Student: The target is the MPT63-like domain-containing protein from Gordonia: MTHLKARTAVAAATAVMAGGAMVAAAPAATASPTPPPNTQSLYVSGDMAIAPGVHLLNIKAMGMRTANGTTSGRYVATVLDGRNPTPIQVRGPITCLYTNGDTASLIYPITGTTPDVLPADLRGAAAVQITVRKGSSSNRVGVMGPMPTSSFQGCKPGMTPFGFDGVVSINHR

The starting minibinder is: QNYTKEEYERISKEQRERNKKTFKKYLKFVKDPEIKEMLKDFLKILIILFGGTPGQPGLLKYLKDLLKMVQ

Predicted complex (target, then binder):
């Protein structure tokens, strides 16, 4: 029952503000803050491989969902030319986060690109869902979209047919 | 990275050619049509969004070559 914990009074703190609350050297009673129950977090940093050794995107994302359902975080994908990063990026906030065991999924509306090819009135109009799975020998990833942002009905995990060469850290409390 | 522009382009070109070879071989083992559709959609979107990006010679052709192999 590692994901079911006793609640604490600081459970409402956001992930950004939790860092300040975790620095508790002077307070009398607590040695360290306990993360709020039912908090989910995801960190990914690595390359999506569309075939073994054929890397096409570097993906970096960090997201959190608190017990009250508030979701936050950012996603950046960088296009790879061979294995070399290019300046070409797609970015957006994480608006949906799912975690369960070794599986995570996120949705991000596309709000920015480099080069800036996205007219201001189309920012956030389309979104992408990314699913990752931690494996015993390798991590896996899958992509759904881009599709209209309104067409997503939650972020239940999808297929993960591609290799993900990098770090996947999934936490659920 | 301490690559000059010329070194970066040479390395990228070599990697693109290796990757095209590998991808073509790998696709012979991809049986699931949903995986093929995911590949097509992903490559098409990259081409549409970034196909006219200046300063990245060869990238557009590379992405188009990968897409042709899936189609």
């Amino acid at each position: 029952m590692t994901h079911l914990k006793a609640r604490t009074a600081v459970a409402a703190a956001t992930a950004v503000m939790a860092g300040g609350a975790m620095v508790a050297a002077a307070p009398a009673a607590t040695a360290s803050p306990t993360p709020p129950p039912n908090t989910q977090s995801l960190y990914v940093s690595g390359d999506m491989a569309i075939a073994p050794g054929v890397h096409l995107l570097n993906i970096k994302a960090m997201g959190m969902r608190t017990a009250n359902g508030t979701t936050s975080g950012r996603y950046v994908a960088t296009v790879l030319d061979g294995r070399n990063p290019t300046p070409i990026q797609v970015r957006g906030p994480i608006t949906c986060l799912y975690t369960n065991g070794d599986t995570a999924s996120l949705i991000y509306p596309i709000t920015g690109t480099t080069p800036d090819v996205l007219p201001a009135d189309l920012r956030g109009a389309a979104a992408v869902q990314i699913t990752v799975r931690k494996g015993s020998s390798s991590n896996r990833v899958g992509v759904m979209g881009p599709m209209p942002t309104s067409s997503f009905q939650g972020c239940k995990p999808g297929m993960t047919p591609f290799g993900f060469d990098g770090v996947v850290s999934i936490n659920h409390r | 990275q301490n690559y000059t522009k010329e070194e970066y382009e040479r390395i990228s070109k070599e990697q693109r050619e290796r990757n095209k070879k590998t991808f073509k071989k790998y696709l012979k083992f991809v049986k699931d049509p949903e995986i093929k559709e995911m590949l097509k959609d992903f490559l098409k979107i990259l081409i549409i969004l970034f196909g006219g990006t200046p300063g990245q010679p060869g990238l557009l052709k590379y992405l188009k070559d990968l897409l042709k192999m899936v189609q």

Tutor: Every structure and binding outcome here is computed rather than measured.

Student: What does I45F do in the binder's second helix, where isoleucine touches target P146?

Tutor: It is predicted to improve binding, and this mutant becomes the template. The ring keeps target P146 and adds V90 and I110, although the binder's first helix loses three hydrogen bonds. Isoleucine, branched beside the backbone, may fit this hydrophobic site less comfortably.

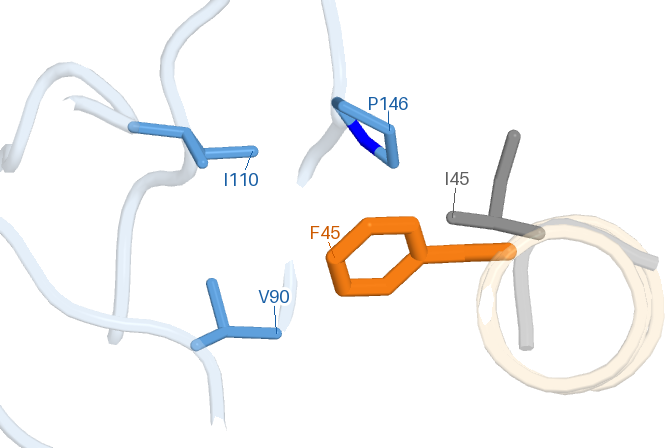
I45F is shown with the old side chain gray, the new one orange, and target V90, I110 and P146 blue. Throughout, dashed lines are the polar contacts of just the one model drawn; the discussion ignores those that don't recur across predictions.

Student: And Y8Q+F42I? Binder Y8 hydrogen-bonds to target D81 and touches N84, while binder F42 meets target M48, I50, L56 and L57.

Tutor: The pair ranks higher and joins the template. Q8 only grazes target N84, while I42 sits against target M48, V143 and F162. The smaller side chain may let helix 2 settle better, but neither substitution is tested alone.

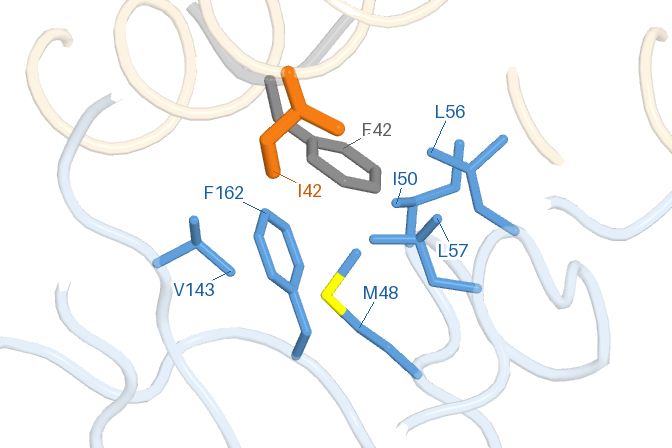
F42I is shown among target M48, I50, L56, L57, V143 and F162.

Student: What about Q8Y+R16K? Q8 brushes target N84, and R16, also in helix 1, forms a salt bridge with target D81.

Tutor: The ranking hardly moves, so the template stays. Y8 regains its hydrogen bond to target D81, and K16 keeps the salt bridge, suggesting that either positive side chain serves.

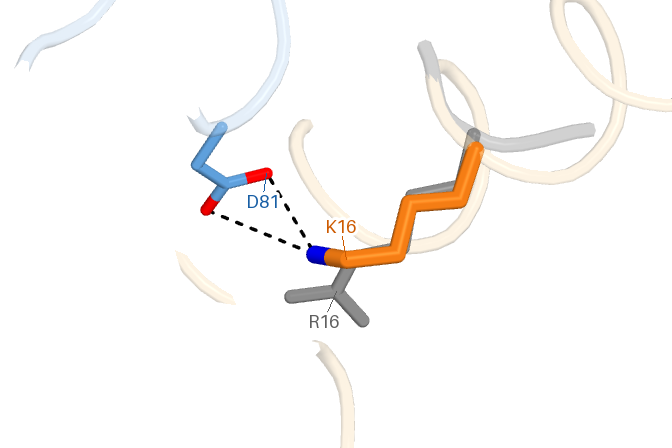
R16K is shown beside target D81.

Student: How does F23I+D32F fare? F23 rests on target I50, and binder loop residue D32 skims target M159.

Tutor: It is expected to be a weaker binder and is dropped. I23 touches target I50 and V54, F32 finds no lasting partner, and binder I42 loses target F162. Either removing the ring at 23 or making the loop greasier could be responsible.

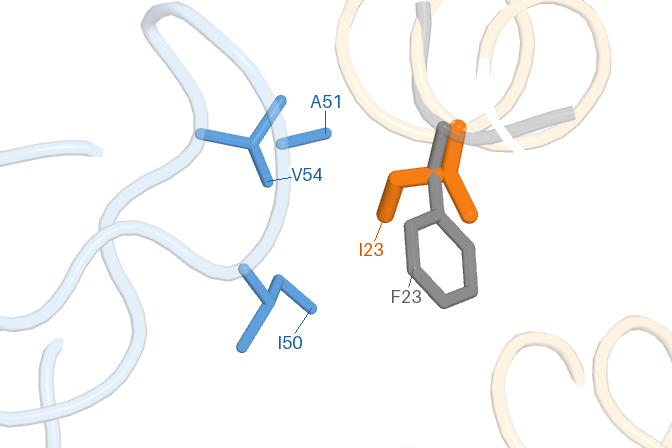
F23I is shown with target I50, A51 and V54.

Student: What of R16M+L39F, where R16 pairs with target D81 and L39 lies against target I50 and F162?

Tutor: The modelled interaction gets weaker, so neither is kept. F39 retains both neighbors, while M16 touches target D81 without a salt bridge. The missing charge is a plausible cause, though the bulkier ring could contribute.

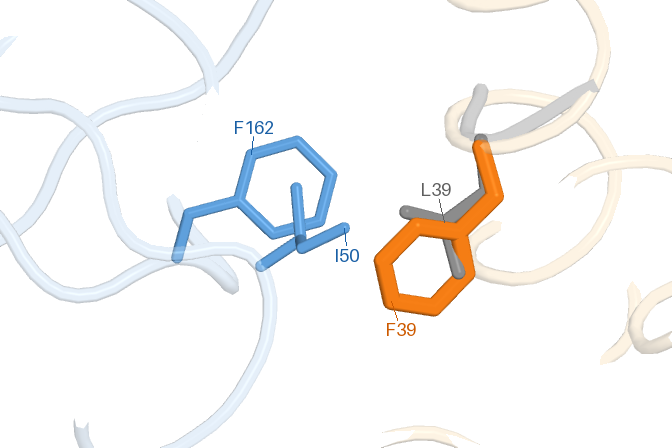
L39F is shown with target I50 and F162.

Student: And D32L alone, given the aspartate's marginal contact with target M159?

Tutor: It is predicted to be tolerated, leaving the template unchanged. Leucine's contact is just as faint, so this loop position probably contributes little to the interface.

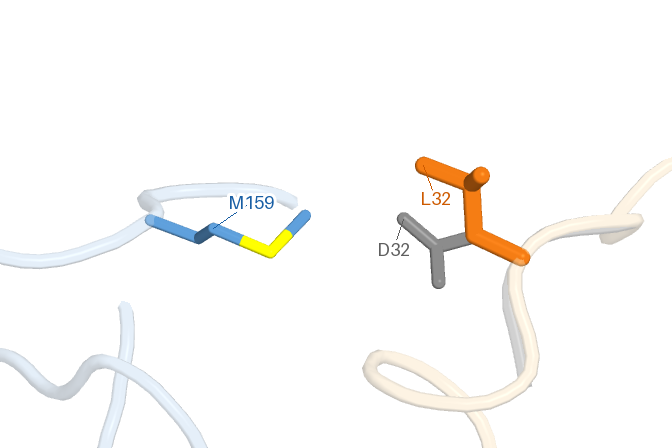
D32L is shown near target M159.

Student: What happens with F50V+Y62F? F50 touches target I88, and Y62, in helix 3, just reaches target V54.

Tutor: The combination is predicted to be advantageous and is carried forward. V50 keeps target I88, and F62 grazes target L56. Binder L49 now meets target V90, and binder T53 meets target I88 and P115. Less bulk at 50 may let these neighbors approach, although the two substitutions' effects cannot be separated.

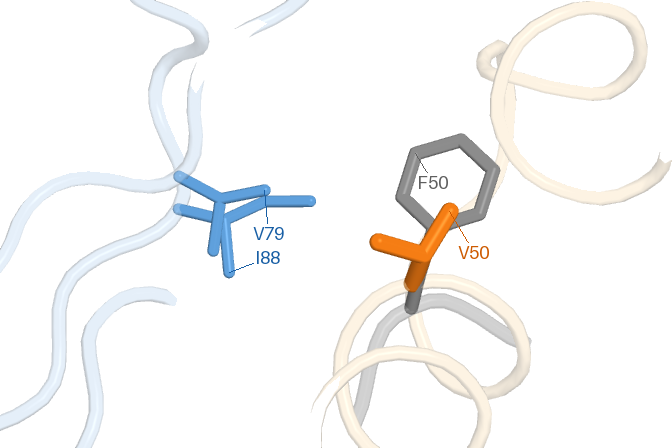
F50V is shown with target V79 and I88.

Student: How about E34F+L39Y? E34 leans on target M159, and L39 on target I50 and F162.

Tutor: This mutant ranks level with the template, which stays. Y39 keeps both contacts and hydrogen-bonds to the backbone of target I50, while F34 scarcely reaches target M159. A gain and a loss may cancel. Position 39 apparently has room for a ring, pointing toward R16M in the earlier pair.

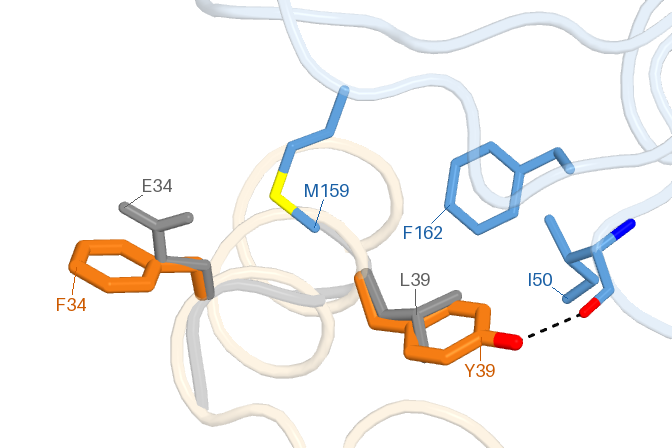
E34F+L39Y is shown with target I50, M159 and F162.

Student: What does N19E do, where asparagine lies against target V54?

Tutor: Predicted binding is essentially unchanged, and N19 stays. Glutamate touches the same valine, and its charge seems to find no partner that would reward it.

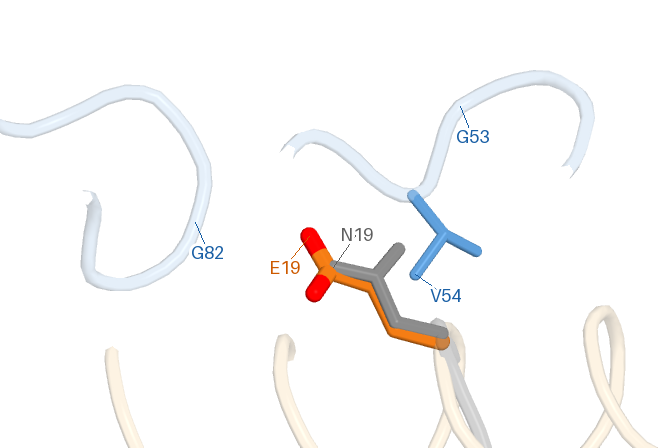
N19E is shown with target G53, V54 and G82.

Student: And T53Y+L59H? Binder loop residue T53 contacts target I88 and P115, while L59 in helix 3 contacts target D81.

Tutor: The modelled interaction holds steady, so the template remains. Y53 adds target P87, and H59 adds a hydrogen bond to the backbone of target L80. The contacts do not explain why these additions bring no benefit.

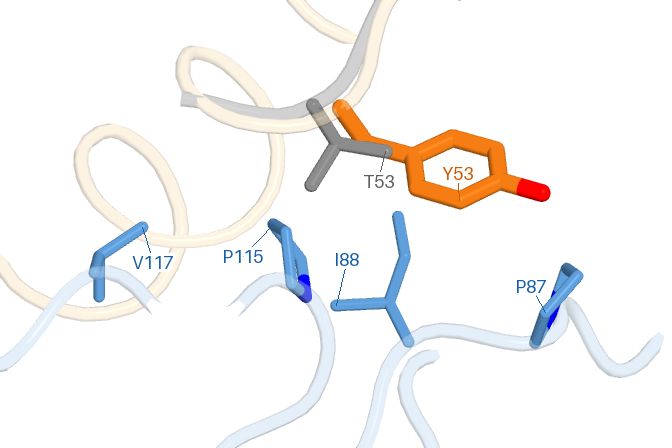
T53Y is shown with target P87, I88, P115 and V117.

Student: What about R16I+L63Y? R16 has its salt bridge to target D81, and L63 lightly brushes target L56.

Tutor: Together they are predicted to impair binding and are set aside. I16 has no stable target contact, Y63 only skims target L56, V79 and L80, and binder V50 loses target I88. Losing the charge pair is again a likely reason, though it is not isolated.

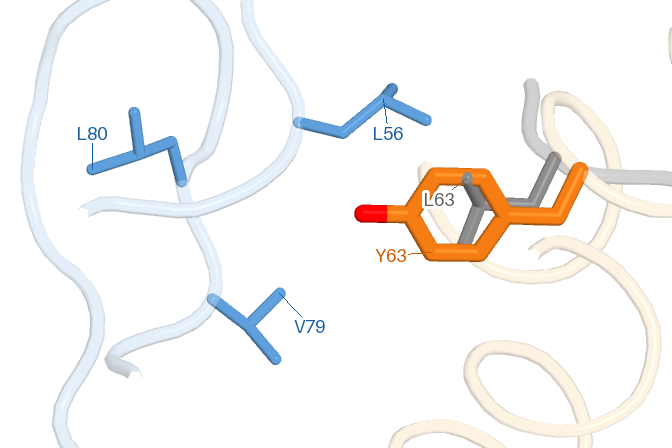
L63Y is shown near target L56, V79 and L80.

Student: How does Y26W+I42K compare? Y26 covers target A51 and P52, and I42 meets target M48, V143 and F162.

Tutor: It ranks about the same and is not adopted. W26 adds target I50, while K42 keeps target M48 and V143 and trades F162 for L57. Lysine's long hydrocarbon stem may stand in for a hydrophobic side chain.

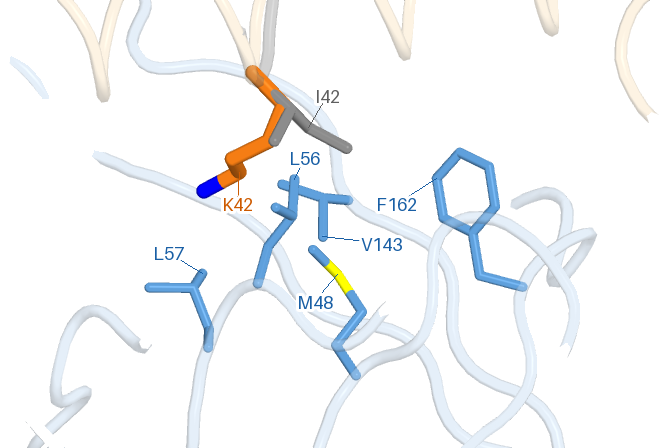
I42K is shown among target M48, L56, L57, V143 and F162.

Student: And R16K+G52V, with R16 bridging to target D81 and G52 barely reaching target V117?

Tutor: The pair is predicted to be tolerated, without displacing the template. V52 makes fuller contact with target V117 to no evident advantage. K16 preserves the salt bridge, which again suggests that charge is what counts there.

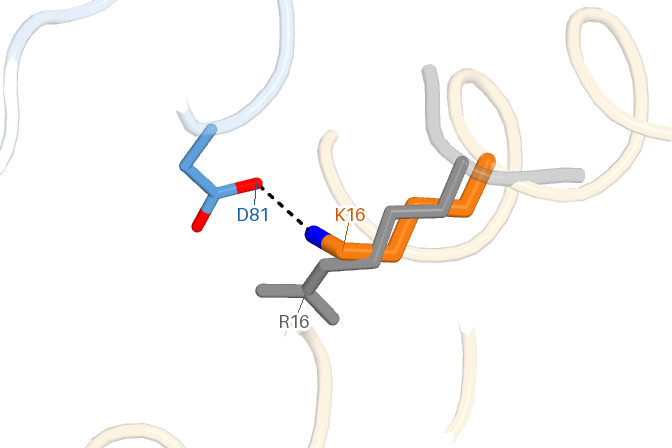
R16K is shown next to target D81.

Student: What does I42V+L43K do? I42 sits against target M48, V143 and F162, and L43 grazes target L56.

Tutor: This mutant ranks far lower and is discarded. It cannot be placed reliably on the target, so its contacts are unknown. Shortening one side chain while putting a charge next door may disrupt the hydrophobic packing, but either substitution could dominate.

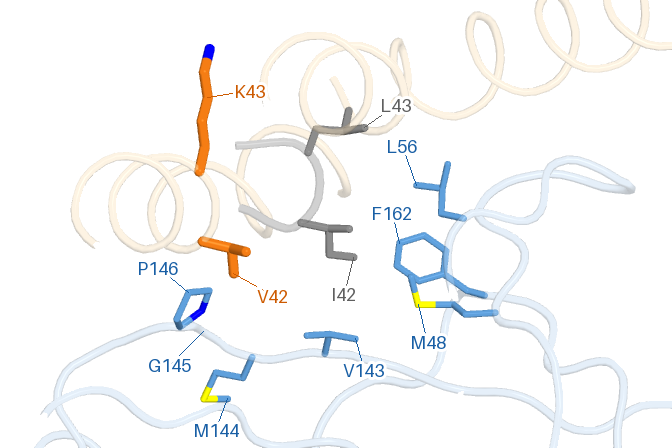
I42V+L43K is overlaid on the template's pose, with target M48, L56, V143, M144, G145, P146 and F162.

Student: And Y26D+F45L? Y26 rests on target A51 and P52, and F45 now spans target V90, I110, L122 and P146.

Tutor: Predicted binding stays much the same, and the template is retained. D26 keeps both neighbors, L45 holds only target P146, and binder D41 gains target G145. The ring's reach therefore seems dispensable in this pairing, perhaps because leucine, like phenylalanine, avoids isoleucine's branching beside the helix backbone.

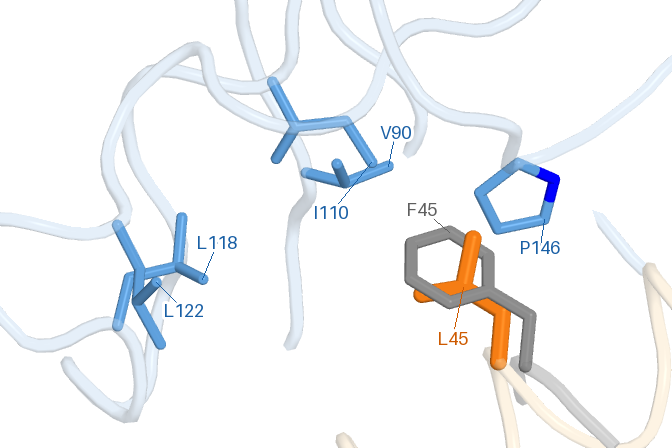
F45L is shown with target V90, I110, L118, L122 and P146.

Student: Which design is best overall?

Tutor: The template carrying Y8Q+F42I+I45F+F50V+Y62F is expected to be a much stronger binder than the start, and its interface is modelled with confidence. Its sequence is: QNYTKEEQERISKEQRERNKKTFKKYLKFVKDPEIKEMLKDILKFLIILVGGTPGQPGLLKFLKDLLKMVQ

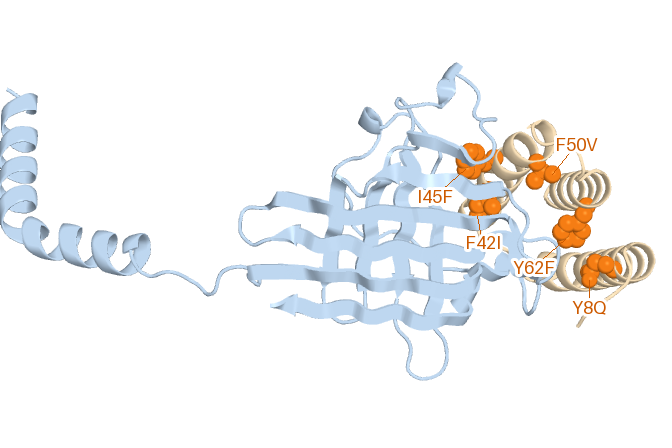
The whole final complex is shown with the target pale blue, the binder pale orange, and side chains that differ from the start as orange spheres.

Student: So what does this target want from a binder?

Tutor: The predictions favor a hydrophobic face on helix 2. Binder M38, L39 and I42 cover the patch around target F162, binder L46 meets target L56 and L57, and binder F45, L49 and V50 cover the area around target I88 and V90. Phenylalanine outranks isoleucine at 45, while isoleucine at 42 and valine at 50 replace rings in higher-ranking pairs. On helix 1, the predictions favor arginine or lysine at 16 facing target D81, and keeping F23 against target I50.

Extra contacts from binder positions 52, 53 and 59 bring no clear predicted gain. With the caution that the evidence comes from paired substitutions, the predictions argue against removing the charge at 16, and most strongly against shrinking I42 while placing lysine at 43.